The target is a bacterial ester cyclase.

Target sequence: MSLERNKSLVAQFYGALERADFDAVAAMCSADFVFYGQIDSPRPGIEGFIEAEKKHLDAFENLTMTPQMLVAEGDRVAAYVVVEGDHVGEFYGVPPTGAHLRMSMLNLFTIVDGKVTEKRAHYDRLDHIEQLTAGR

Starting antibody Fv, with residues numbered sequentially along each chain: VH: QVQLVQSGAEVKKPGASVKVSCKASGYNFLKSYMHWVRQAPGQGLEWMGRIVPKTGLTKYAPRLQDRVTMTRDTSTSTVYMELSSLRSEDTAVYYCARLRNKATDNKAVWGQGTTVTVSS VL: DVVMTQSPLSLPVTLGQPASISCKSSQSKPDPSLIKKLNWFQQRPGQSPRRLIYKGSNLASGVPDRFSGSGSGTDFTLKISRVEAEDVGVYYCMQTIESLRTFGQGTRLEIK

A model of the two together, with the target as the first chain:
């Protein structure tokens, strides 16, 4: 079914991201892809998204991105994703601490003709920073 | 290209300390953890800990945390592992290792190993 | 503390036949991310270890595709579809849990 295909695409998207397989990520996205890291702040283009994700992946060693729940309706998939990694590079202005980060994100994907056209992220940045700066 | 070169073999008496060095080249030293792993004769691998080169922050295996200290010198791209209060069961080959988990950077790179022998 | 238990500890195999090595984590709560925290290493006699598999199922660069990793829950498997003479050595799983790394005790693979 198209809903199950859409969920599968989102799972593959996170698998490719956590391996830094950016050619695969780009192939899953449409030419008009837009990423929203914050509401009302569109970042058009897959290249900008990949650049930002490279920085995040470089900040953490052993990064995992695990979609723990996927909910699909129409052309959209909501992904509850748990991200974990060991803090080895700068992240949100915090220099490497060695702390283990375990964070959750909710991401809303729009999928048209088997391609991701939009990704909207929602996450608690203060929680992430508190985990990193607590020393552990 | 990526290379980890360790200091030479050491013979120590019980109660002494040993400090093993691991010089890194061919990558951005500040961007990866450096791990230390040891292997006693005929035994398996034991993870000892790791250091974040940019900040010097460490995490040690709980079994060794009272006796192990890891440091680094960013100007020479070198990490150090010091093990104190040596016992005969600390006789082992000590490896430094760099591990990354990326599609284009997923090879483990290990040092050649440093044999530490603790005998009376 | 997490313990990684491998079986068998000794694995004699006929050349060209498949081999399978099990690794079990003592984690009490299975988590779908555990497979992604698993590595497999090969150590040939007298050599430093070499990574075979990272994040549970991904082949490291330069590793032949006759190696594969899989698993679910706390049970993980390394498979070799056809054993070759160069595969002699000791195989270790390793899992990262909350910044700590734990090796299994190793599985010695030998050719019959």
């Amino acid at each position: 079914m198209s809903l199950e295909r859409n969920k599968s695409l989102v799972a593959q998207f996170y698998g490719a991201l956590e391996r830094a397989d950016f050619d695969a990520v780009a192939a899953m996205c449409s030419a008009d892809f837009v990423f929203y890291g914050q509401i009302d702040s569109p970042r058009p283009g897959i290249e900008g998204f990949i650049e930002a994700e490279k920085k995040h992946l470089d900040a953490f060693e052993n990064l995992t991105m695990t979609p723990q729940m996927l909910v699909a309706e129409g052309d959209r998939v909501a992904a509850y994703v748990v991200v974990e990694g060991d803090h080895v590079g700068e992240f949100y202005g915090v220099p490497p601490t060695g702390a283990h980060l375990r964070m959750s994100m909710l991401n809303l994907f729009t999928i048209v003709d088997g391609k991701v056209t939009e990704k909207r992220a929602h996450y608690d940045r203060l929680d992430h920073i508190e985990q990193l700066t607590a020393g552990r | 290209q990526v290379q980890l070169v360790q200091s030479g073999a050491e013979v120590k008496k019980p109660g002494a300390s040993v400090k093993v060095s691991c010089k890194a080249s061919g990558y951005n030293f500040l961007k990866s953890y450096m791990h230390w792993v040891r292997q006693a004769p005929g035994q398996g691998l034991e993870w000892m800990g790791r250091i974040v080169p940019k900040t010097g922050l460490t995490k040690y295996a709980p079994r060794l945390q009272d006796r192990v200290t890891m440091t680094r010198d960013t100007s020479t791209s070198t990490v150090y592992m010091e093990l104190s209060s040596l016992r005969s069961e600390d006789t082992a080959v000590y490896y430094c290792a760099r591990l990354r988990n990326k599609a284009t950077d997923n090879k483990a790179v290990w040092g050649q190993g440093t044999t530490v022998t603790v005998s009376s | 503390d997490v313990v990684m238990t491998q079986s068998p500890l000794s694995l004699p195999v006929t050349l060209g036949q498949p081999a399978s090595i099990s690794c079990k984590s003592s984690q009490s709560k299975p988590d779908p991310s555990l497979i992604k925290k698993l590595n497999w290493f090969q150590q040939r006699p007298g050599q430093s270890p070499r990574r075979l598999i990272y994040k549970g199922s991904n082949l490291a660069s330069g590793v032949p595709d006759r190696f594969s990793g899989s698993g679910s829950g706390t049970d993980f498997t390394l498979k070799i579809s056809r054993v070759e003479a160069e595969d002699v050595g000791v195989y270790y799983c390793m899992q990262t849990i909350e910044s700590l790394r734990t090796f299994g005790q190793g599985t010695r693979l030998e050719i019959k």

All structures and effects on binding below are a prediction model's estimates, plausible but never measured.

## Variant 1: VH Leu30 and Lys102

Mutating VH Leu30 to Ile and VH Lys102 to Gln is predicted to be tolerated, with no real gain. In CDR-H3, Lys102 rests against target Ala20 and forms a salt bridge with target Asp58. Glutamine gives up the charge pair, but its amide hydrogen-bonds to the backbone of target Leu57, Phe60 and Leu63, which may compensate. VH position 30 only grazes target Val88 with either side chain. The starting design remains the parent.

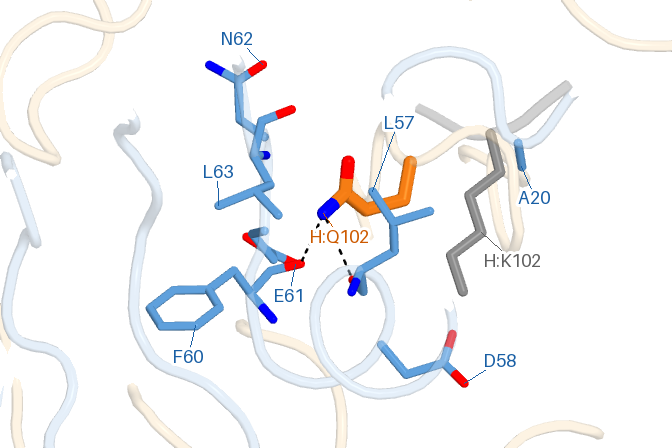
VH Lys102 to Gln, with the old side chain in gray, the new one in orange, and target residues including Ala20, Asp58 and Phe60 in blue. The close-ups each come from a single predicted structure, whose polar contacts are dashed; the text goes by what most predictions agree on, which may be fewer bonds.

## Variant 2: VH Lys54 and VL Ser99

With VH Lys54 to Tyr and VL Ser99 to Leu, the modelled interface deteriorates sharply. In the parent, VH Lys54 lies against target Pro96, and VL Ser99 hydrogen-bonds to target Asp86. Leucine has no hydroxyl to offer that carboxylate, a plausible cost. The variant has no reliable placement on the target, however, and the bulky tyrosine could also be responsible.

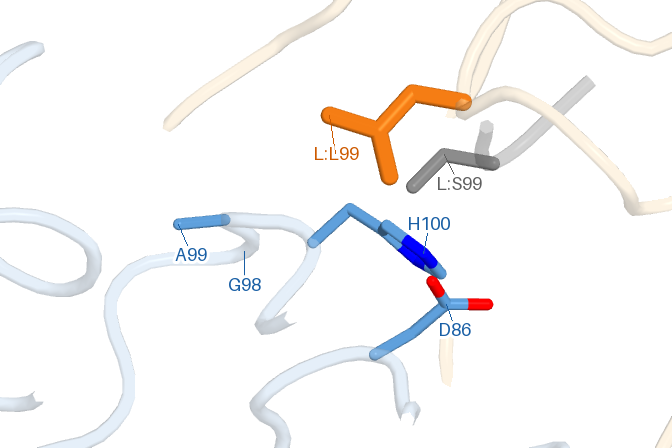
VL Ser99 to Leu, with target Asp86, Gly98, Ala99 and His100.

## Variant 3: VH Lys102

VH Lys102 to Leu, on its own, is predicted to be damaging. Leucine cannot keep the salt bridge to target Asp58, and its own contacts are uncertain. Since neutral glutamine is tolerated in variant 1, the likely requirement here is a polar tip that can donate hydrogen bonds, whether charged or not.

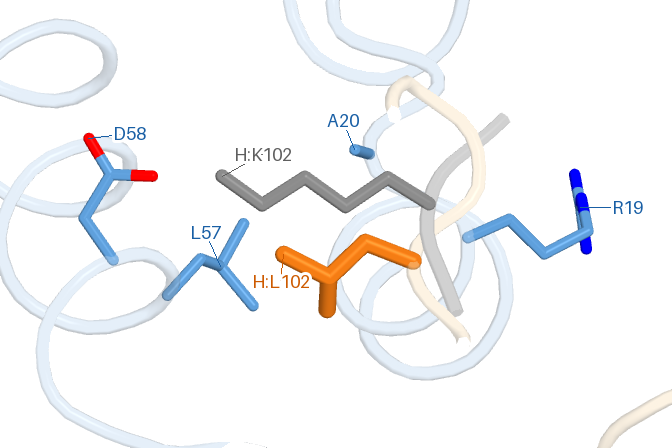
VH Lys102 to Leu, with target Arg19, Ala20, Leu57 and Asp58.

## Variant 4: VH Thr55 and VL Asp31

Pairing VH Thr55 to Pro with VL Asp31 to Glu is predicted to be severely damaging. The parent's threonine touches target Pro96, while its aspartate pairs with target Arg102 close to the like-charged target Glu84. Proline may distort CDR-H2, or the longer acid may upset that balance of charges. No dependable structure emerges to test either idea.

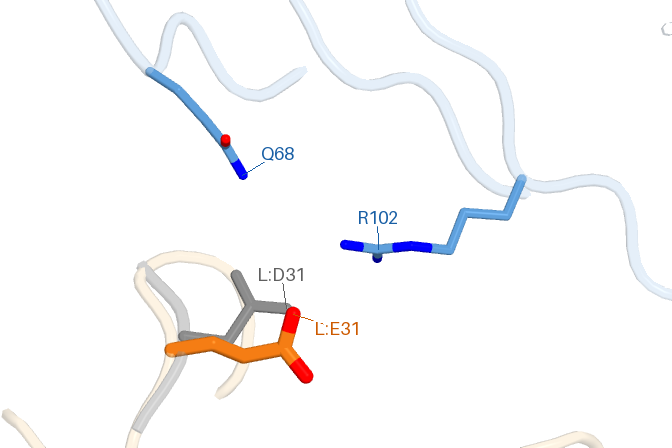
VL Asp31 to Glu, beside target Gln68 and Arg102.

## Variant 5: VH Arg50 and Arg100

VH Arg50 to Gln and VH Arg100 to Tyr go in together, and the modelled interface deteriorates. In the parent, Arg50 hydrogen-bonds to the backbone of target Gly98, and Arg100 forms a salt bridge with target Asp58. The shorter glutamine may not reach, and tyrosine carries no charge, but the new complex is too uncertain to show which matters.

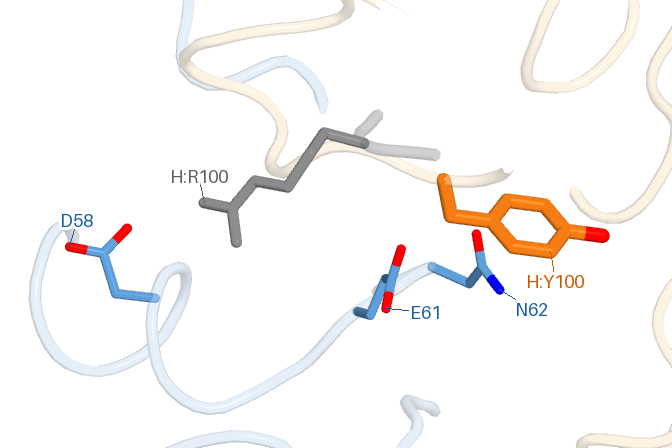
VH Arg100 to Tyr, laid onto the parent's pose, with target Asp58, Glu61 and Asn62.

## Variant 6: VH Asn101

VH Asn101 to Val is predicted to be advantageous. This CDR-H3 asparagine meets target Asn62 through packing and a side-chain hydrogen bond. Valine instead uses its main chain to bond with both the backbone and the side chain of that residue. Nearby, VH Ser32 gains a hydrogen bond to target Glu61 and VH Tyr33 gains one to the backbone of target Gly98, while CDR-H3 loses some contact with target Arg19 and Ala20.

The asparagine's side-chain bond thus appears dispensable. Beta-branched valine favors an extended backbone, which may seat the loop better. This variant becomes the parent.

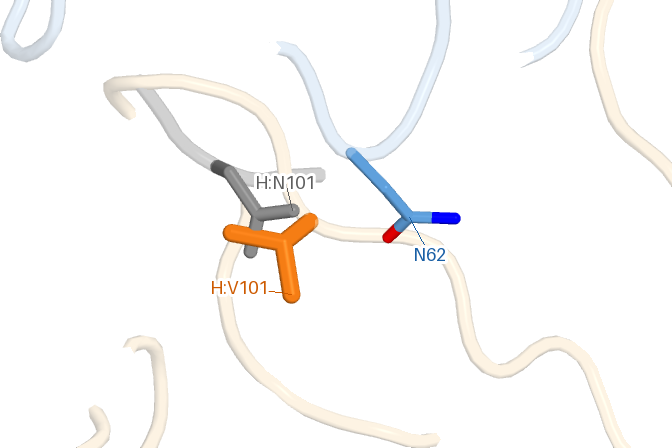
VH Asn101 to Val, beside target Asn62.

## Variant 7: VL Lys37 and Arg101

After VL Lys37 to Trp and VL Arg101 to Lys, the modelled interface deteriorates greatly. The original residues form salt bridges along one target strand, Lys37 with target Glu84 and Arg101 with target Asp86. Lysine preserves the arginine's charge, so suspicion falls more on the large, neutral tryptophan. That is only an inference, as the mutations come together and yield no trustworthy binding mode.

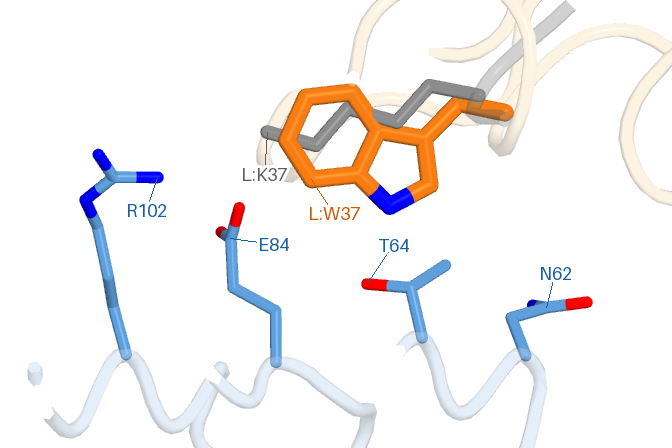
VL Lys37 to Trp, with target Asn62, Thr64, Glu84 and Arg102.

## Variant 8: VH Val101 and VL Lys36

The combination of VH Val101 to Asn and VL Lys36 to Asn is predicted to be highly damaging. The first mutation undoes variant 6. The second removes a lysine that forms a salt bridge with target Glu18, lies along target Thr64, and hydrogen-bonds to target Thr66 and the Met65 backbone. The new contacts cannot be read with confidence, but a short, neutral asparagine is unlikely to span those partners.

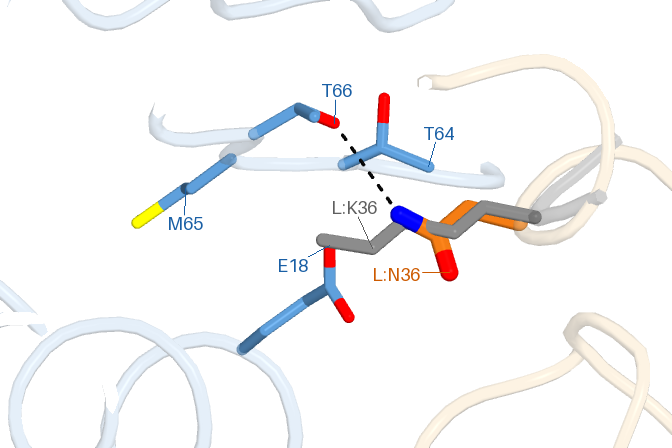
VL Lys36 to Asn, with target Glu18, Thr64, Met65 and Thr66.

## Variant 9: VH Lys31 and VL Lys37

VH Lys31 to Phe with VL Lys37 to Pro makes the modelled interface deteriorate severely. VH Lys31 only brushes target Glu61 and Val88, whereas VL Lys37 supplies the salt bridge to target Glu84. Proline removes that charge and a backbone hydrogen-bond donor. As in variant 7, the antibody finds no settled position, which hints that VL Lys37 matters, though neither variant isolates it.

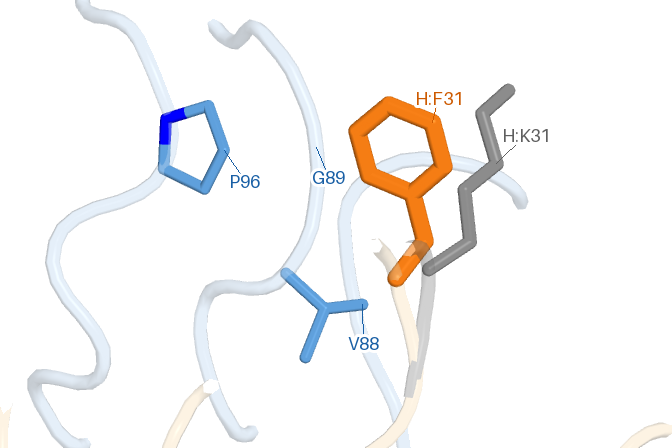
VH Lys31 to Phe, laid onto the parent's pose, with target Val88, Gly89 and Pro96.

## Variant 10: VH Ser32, VH Arg100 and VL Pro32

Together, VH Ser32 to Gly, VH Arg100 to Met and VL Pro32 to Gly are predicted to be very damaging. In the current parent, the serine hydrogen-bonds to target Glu61, the arginine leans on the same residue, and the proline sits against target Thr66 and Gln68. The glycines remove those serine and proline side chains and may loosen both CDR1 loops. With the variant's geometry unresolved, the methionine's share is unknown.

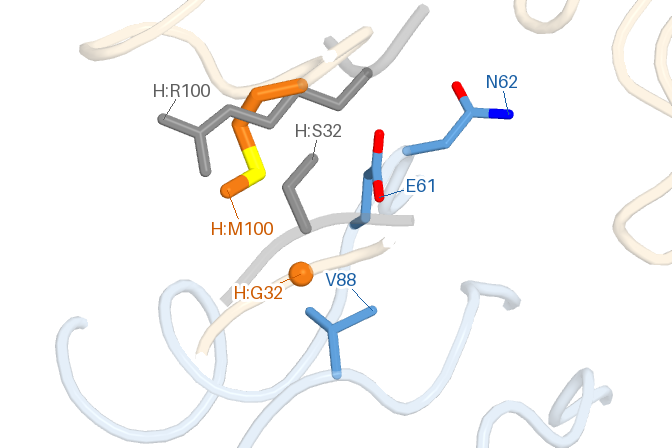
VH Arg100 to Met and VH Ser32 to Gly, with target Glu61, Asn62 and Val88.

## Variant 11: VH Leu30, Lys31 and Leu57

This variant carries VH Leu30 to Tyr, VH Lys31 to Arg and VH Leu57 to Val, and its modelled interface deteriorates steeply. The first two positions scarcely reach the target in the parent, while VH Leu57 rests on target Thr97. Valine may fall short of that loop, or the larger residues may crowd the rim. No credible complex results, and the parent's light contacts do not explain so large a loss.

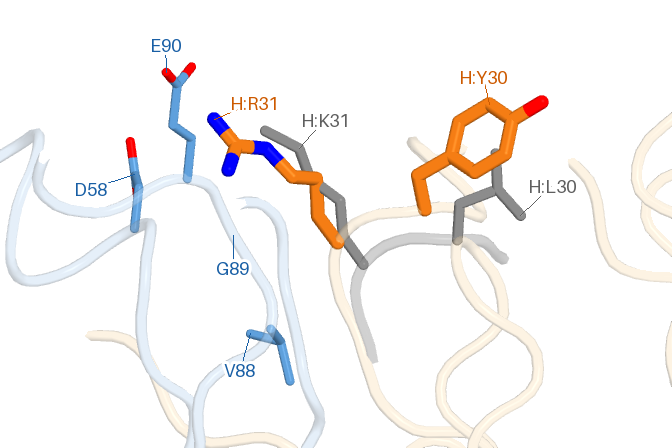
VH Lys31 to Arg and VH Leu30 to Tyr, with target Asp58, Val88, Gly89 and Glu90.

## Variant 12: VH Leu99, VL Lys55 and VL Glu98

Introducing VH Leu99 to Gln, VL Lys55 to Phe and VL Glu98 to Tyr is predicted to be strongly damaging. In the parent, VL Lys55 donates a hydrogen bond to the backbone of target Leu63, which a phenyl ring cannot do. VL Glu98 lies against target His100, and VH Leu99 just reaches target Asn62. The variant's placement is uncertain, and any of the mutations could contribute.

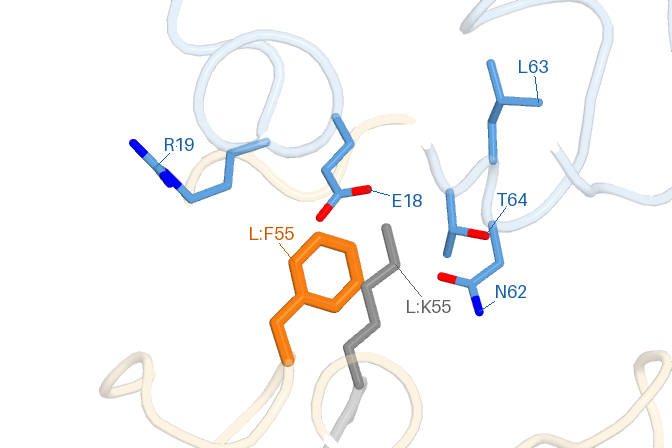
VL Lys55 to Phe, with target Glu18, Arg19 and Asn62 through Thr64.

## Variant 13: VH Tyr33, VL Lys29 and VL Arg101

With VH Tyr33 to Leu, VL Lys29 to Arg and VL Arg101 to Tyr, the modelled interface improves greatly. VH Leu33 keeps the main-chain hydrogen bond to target Glu61 and packs against target Glu61 and Val88, giving up the tyrosine's contacts with target Asp86 and Gly98. CDR-H2 gains contacts along the same stretch: VH Arg50 now packs against target Gly98, and VH Val52 and Thr55 engage target Pro96.

VL Tyr101 trades the salt bridge with target Asp86 for a hydrogen bond to target Asn62. VL position 29, previously without a steady contact, now puts a positive charge near target Arg102, which is unlikely to help. The gain may come from closer seating of CDR-H2 or from the new bond to Asn62, but no single mutation can be credited. All three pass into the new parent.

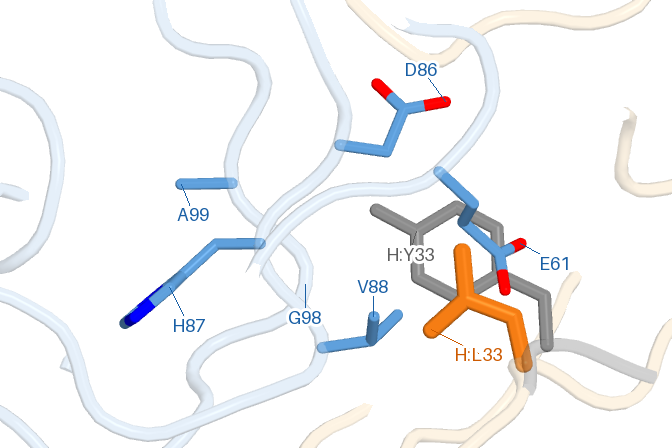
VH Tyr33 to Leu, with target residues including Glu61, Asp86, Val88 and Gly98.

## Variant 14: VH Leu33

VH Leu33 to Phe is predicted to be tolerated, leaving the design about level with the parent. The main-chain bond to target Glu61 stays, and the ring adds packing against target Asp86, His87 and Gly98. In CDR-H3, VH Arg100 gains a salt bridge with target Asp58, but VH Val101 loses its hydrogen bonds to target Asn62. These changes seem to cancel, and the parent keeps leucine.

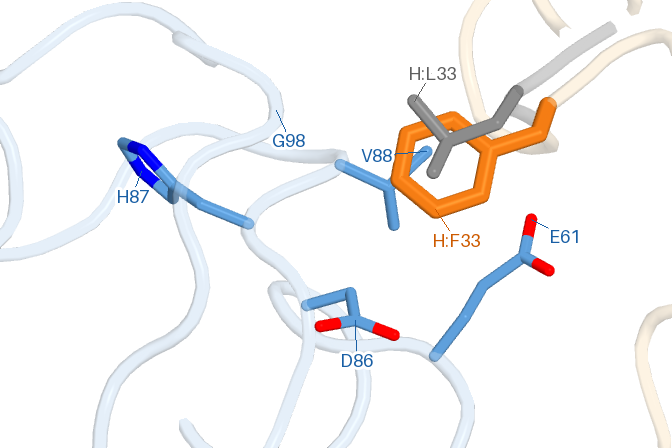
VH Leu33 to Phe, with target Glu61, Asp86, His87, Val88 and Gly98.

## Variant 15: VH Val101 and VL Ala60

When VH Val101 to Asn is combined with VL Ala60 to Asp, the modelled interface deteriorates. Asparagine retains the backbone pairing with target Asn62 and adds contacts through its own side chain, but loses valine's main-chain bond to the Asn62 side chain. VL Ser99 also loses a bond to the backbone of target His100. VL position 60 has no steady contact in either form, so the asparagine is the likelier cause, in line with variant 6. The contacts alone do not clearly say why.

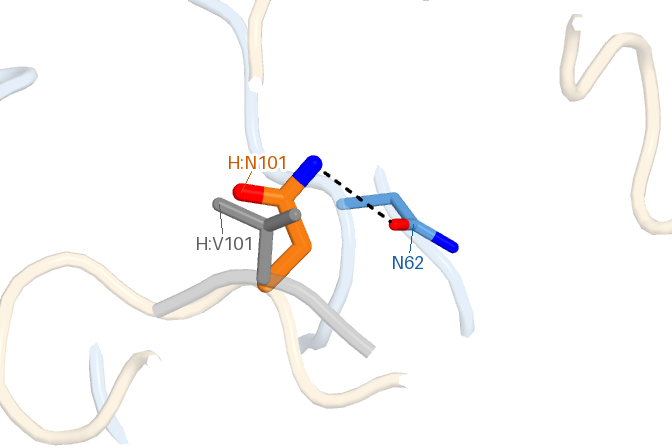
VH Val101 to Asn, beside target Asn62.

## Variant 16: VH Val52 and Val101

Mutating VH Val52 to Phe and VH Val101 to Gln is predicted to be advantageous. Where Val52 reaches only target Pro96, the phenyl ring covers target Val88, Pro96, Thr97 and Gly98. A flat aromatic face suits this patch of nonpolar side chains and exposed backbone. Alongside it, VH Thr55 shifts its hydrogen bond from the backbone of target Pro96 to that of Thr97, and VH Ser32 regains its bond to target Glu61.

VH Gln101 keeps the backbone pairing with target Asn62 and packs against it, without the side-chain hydrogen bond that asparagine makes. The ring is an appealing explanation for the gain, but its effect is not isolated. Both mutations are carried into the new parent.

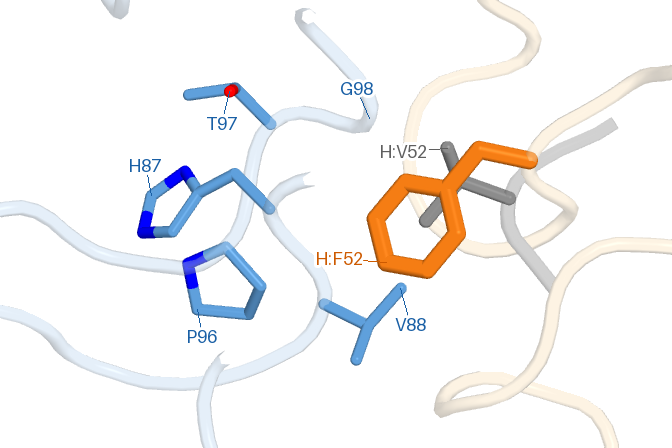
VH Val52 to Phe, with target His87, Val88, Pro96, Thr97 and Gly98.

## Variant 17: VH Arg100, VL Thr96 and VL Glu98

VH Arg100 to Tyr, VL Thr96 to His and VL Glu98 to His leave the modelled interface about as good as before. Tyrosine rests on target Glu61 just as arginine does, suggesting that this position needs no charge in this parent. VL His96 makes fuller contact with target Asn62, while VL His98 only skims target His100, where glutamate packs. VH Gln101 loses its packing on target Asn62, and VL Lys55 its bond to target Leu63. With no net gain, the parent stands.

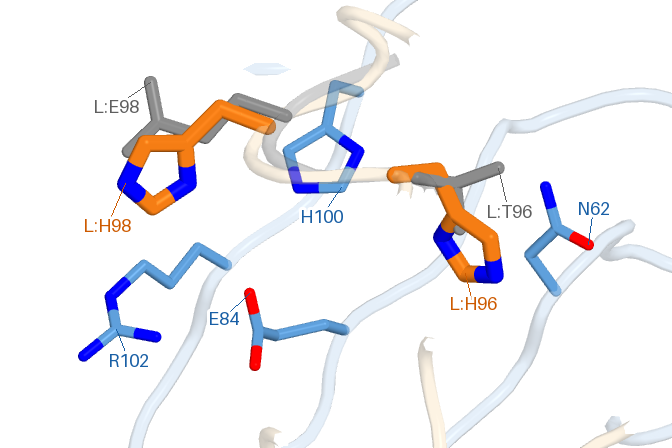
VL Glu98 to His and VL Thr96 to His, with target Asn62, Glu84, His100 and Arg102.

## The best design

Variant 16 ranks highest, far above the start, and its interface is confidently predicted. It differs from the start by VH Tyr33 to Leu, VH Val52 to Phe, VH Asn101 to Gln, VL Lys29 to Arg and VL Arg101 to Tyr.

Final sequence: VH: QVQLVQSGAEVKKPGASVKVSCKASGYNFLKSLMHWVRQAPGQGLEWMGRIFPKTGLTKYAPRLQDRVTMTRDTSTSTVYMELSSLRSEDTAVYYCARLRQKATDNKAVWGQGTTVTVSS VL: DVVMTQSPLSLPVTLGQPASISCKSSQSRPDPSLIKKLNWFQQRPGQSPRRLIYKGSNLASGVPDRFSGSGSGTDFTLKISRVEAEDVGVYYCMQTIESLYTFGQGTRLEIK

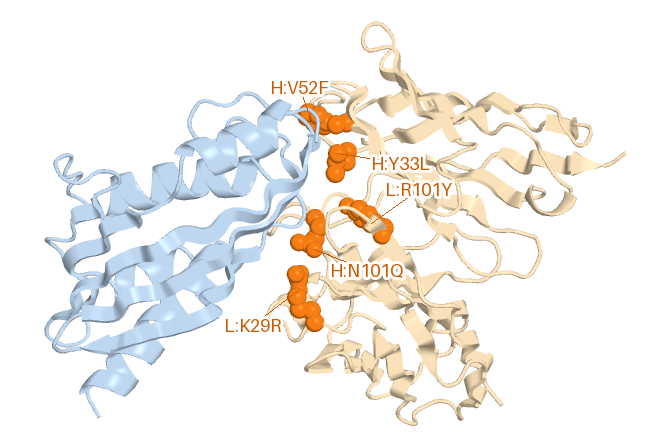
The whole final complex, with the target in pale blue, the binder in pale orange and the side chains that differ from the start as orange spheres.

## What this target wants

The predictions favor a binder that holds the target's Glu61 and Asn62 loop with hydrogen bonds, from the main chain of VH positions 33 and 101 and the hydroxyls of VH Ser32 and VL Tyr101. Leucine and phenylalanine serve about equally at VH 33, and designs with valine or glutamine at VH 101 fare better than their asparagine counterparts. On the neighboring target patch of Val88 and Pro96 through Gly98, the best model places a broad hydrophobic side chain, VH Phe52.

Around this center, the favored contacts are largely polar. VH 102 needs a long hydrogen-bond donor, lysine or glutamine, near target Asp58. VL Lys36 and Lys37 pair with target Glu18 and Glu84, VL Lys55 bonds to the backbone of target Leu63, and the small VL Ser99 meets target Asp86. Not every charge appears necessary, since tyrosine can stand at VL 101 or VH 100 in suitable combinations.

The clearest things to avoid are leucine at VH 102 and asparagine at VH 101, each tested in a single-mutation comparison. Less directly, because those mutations come in groups, the predictions also argue against replacing the VL contact lysines or Ser99 with residues that cannot make their bonds, and against adding glycine or proline to the contacting loops.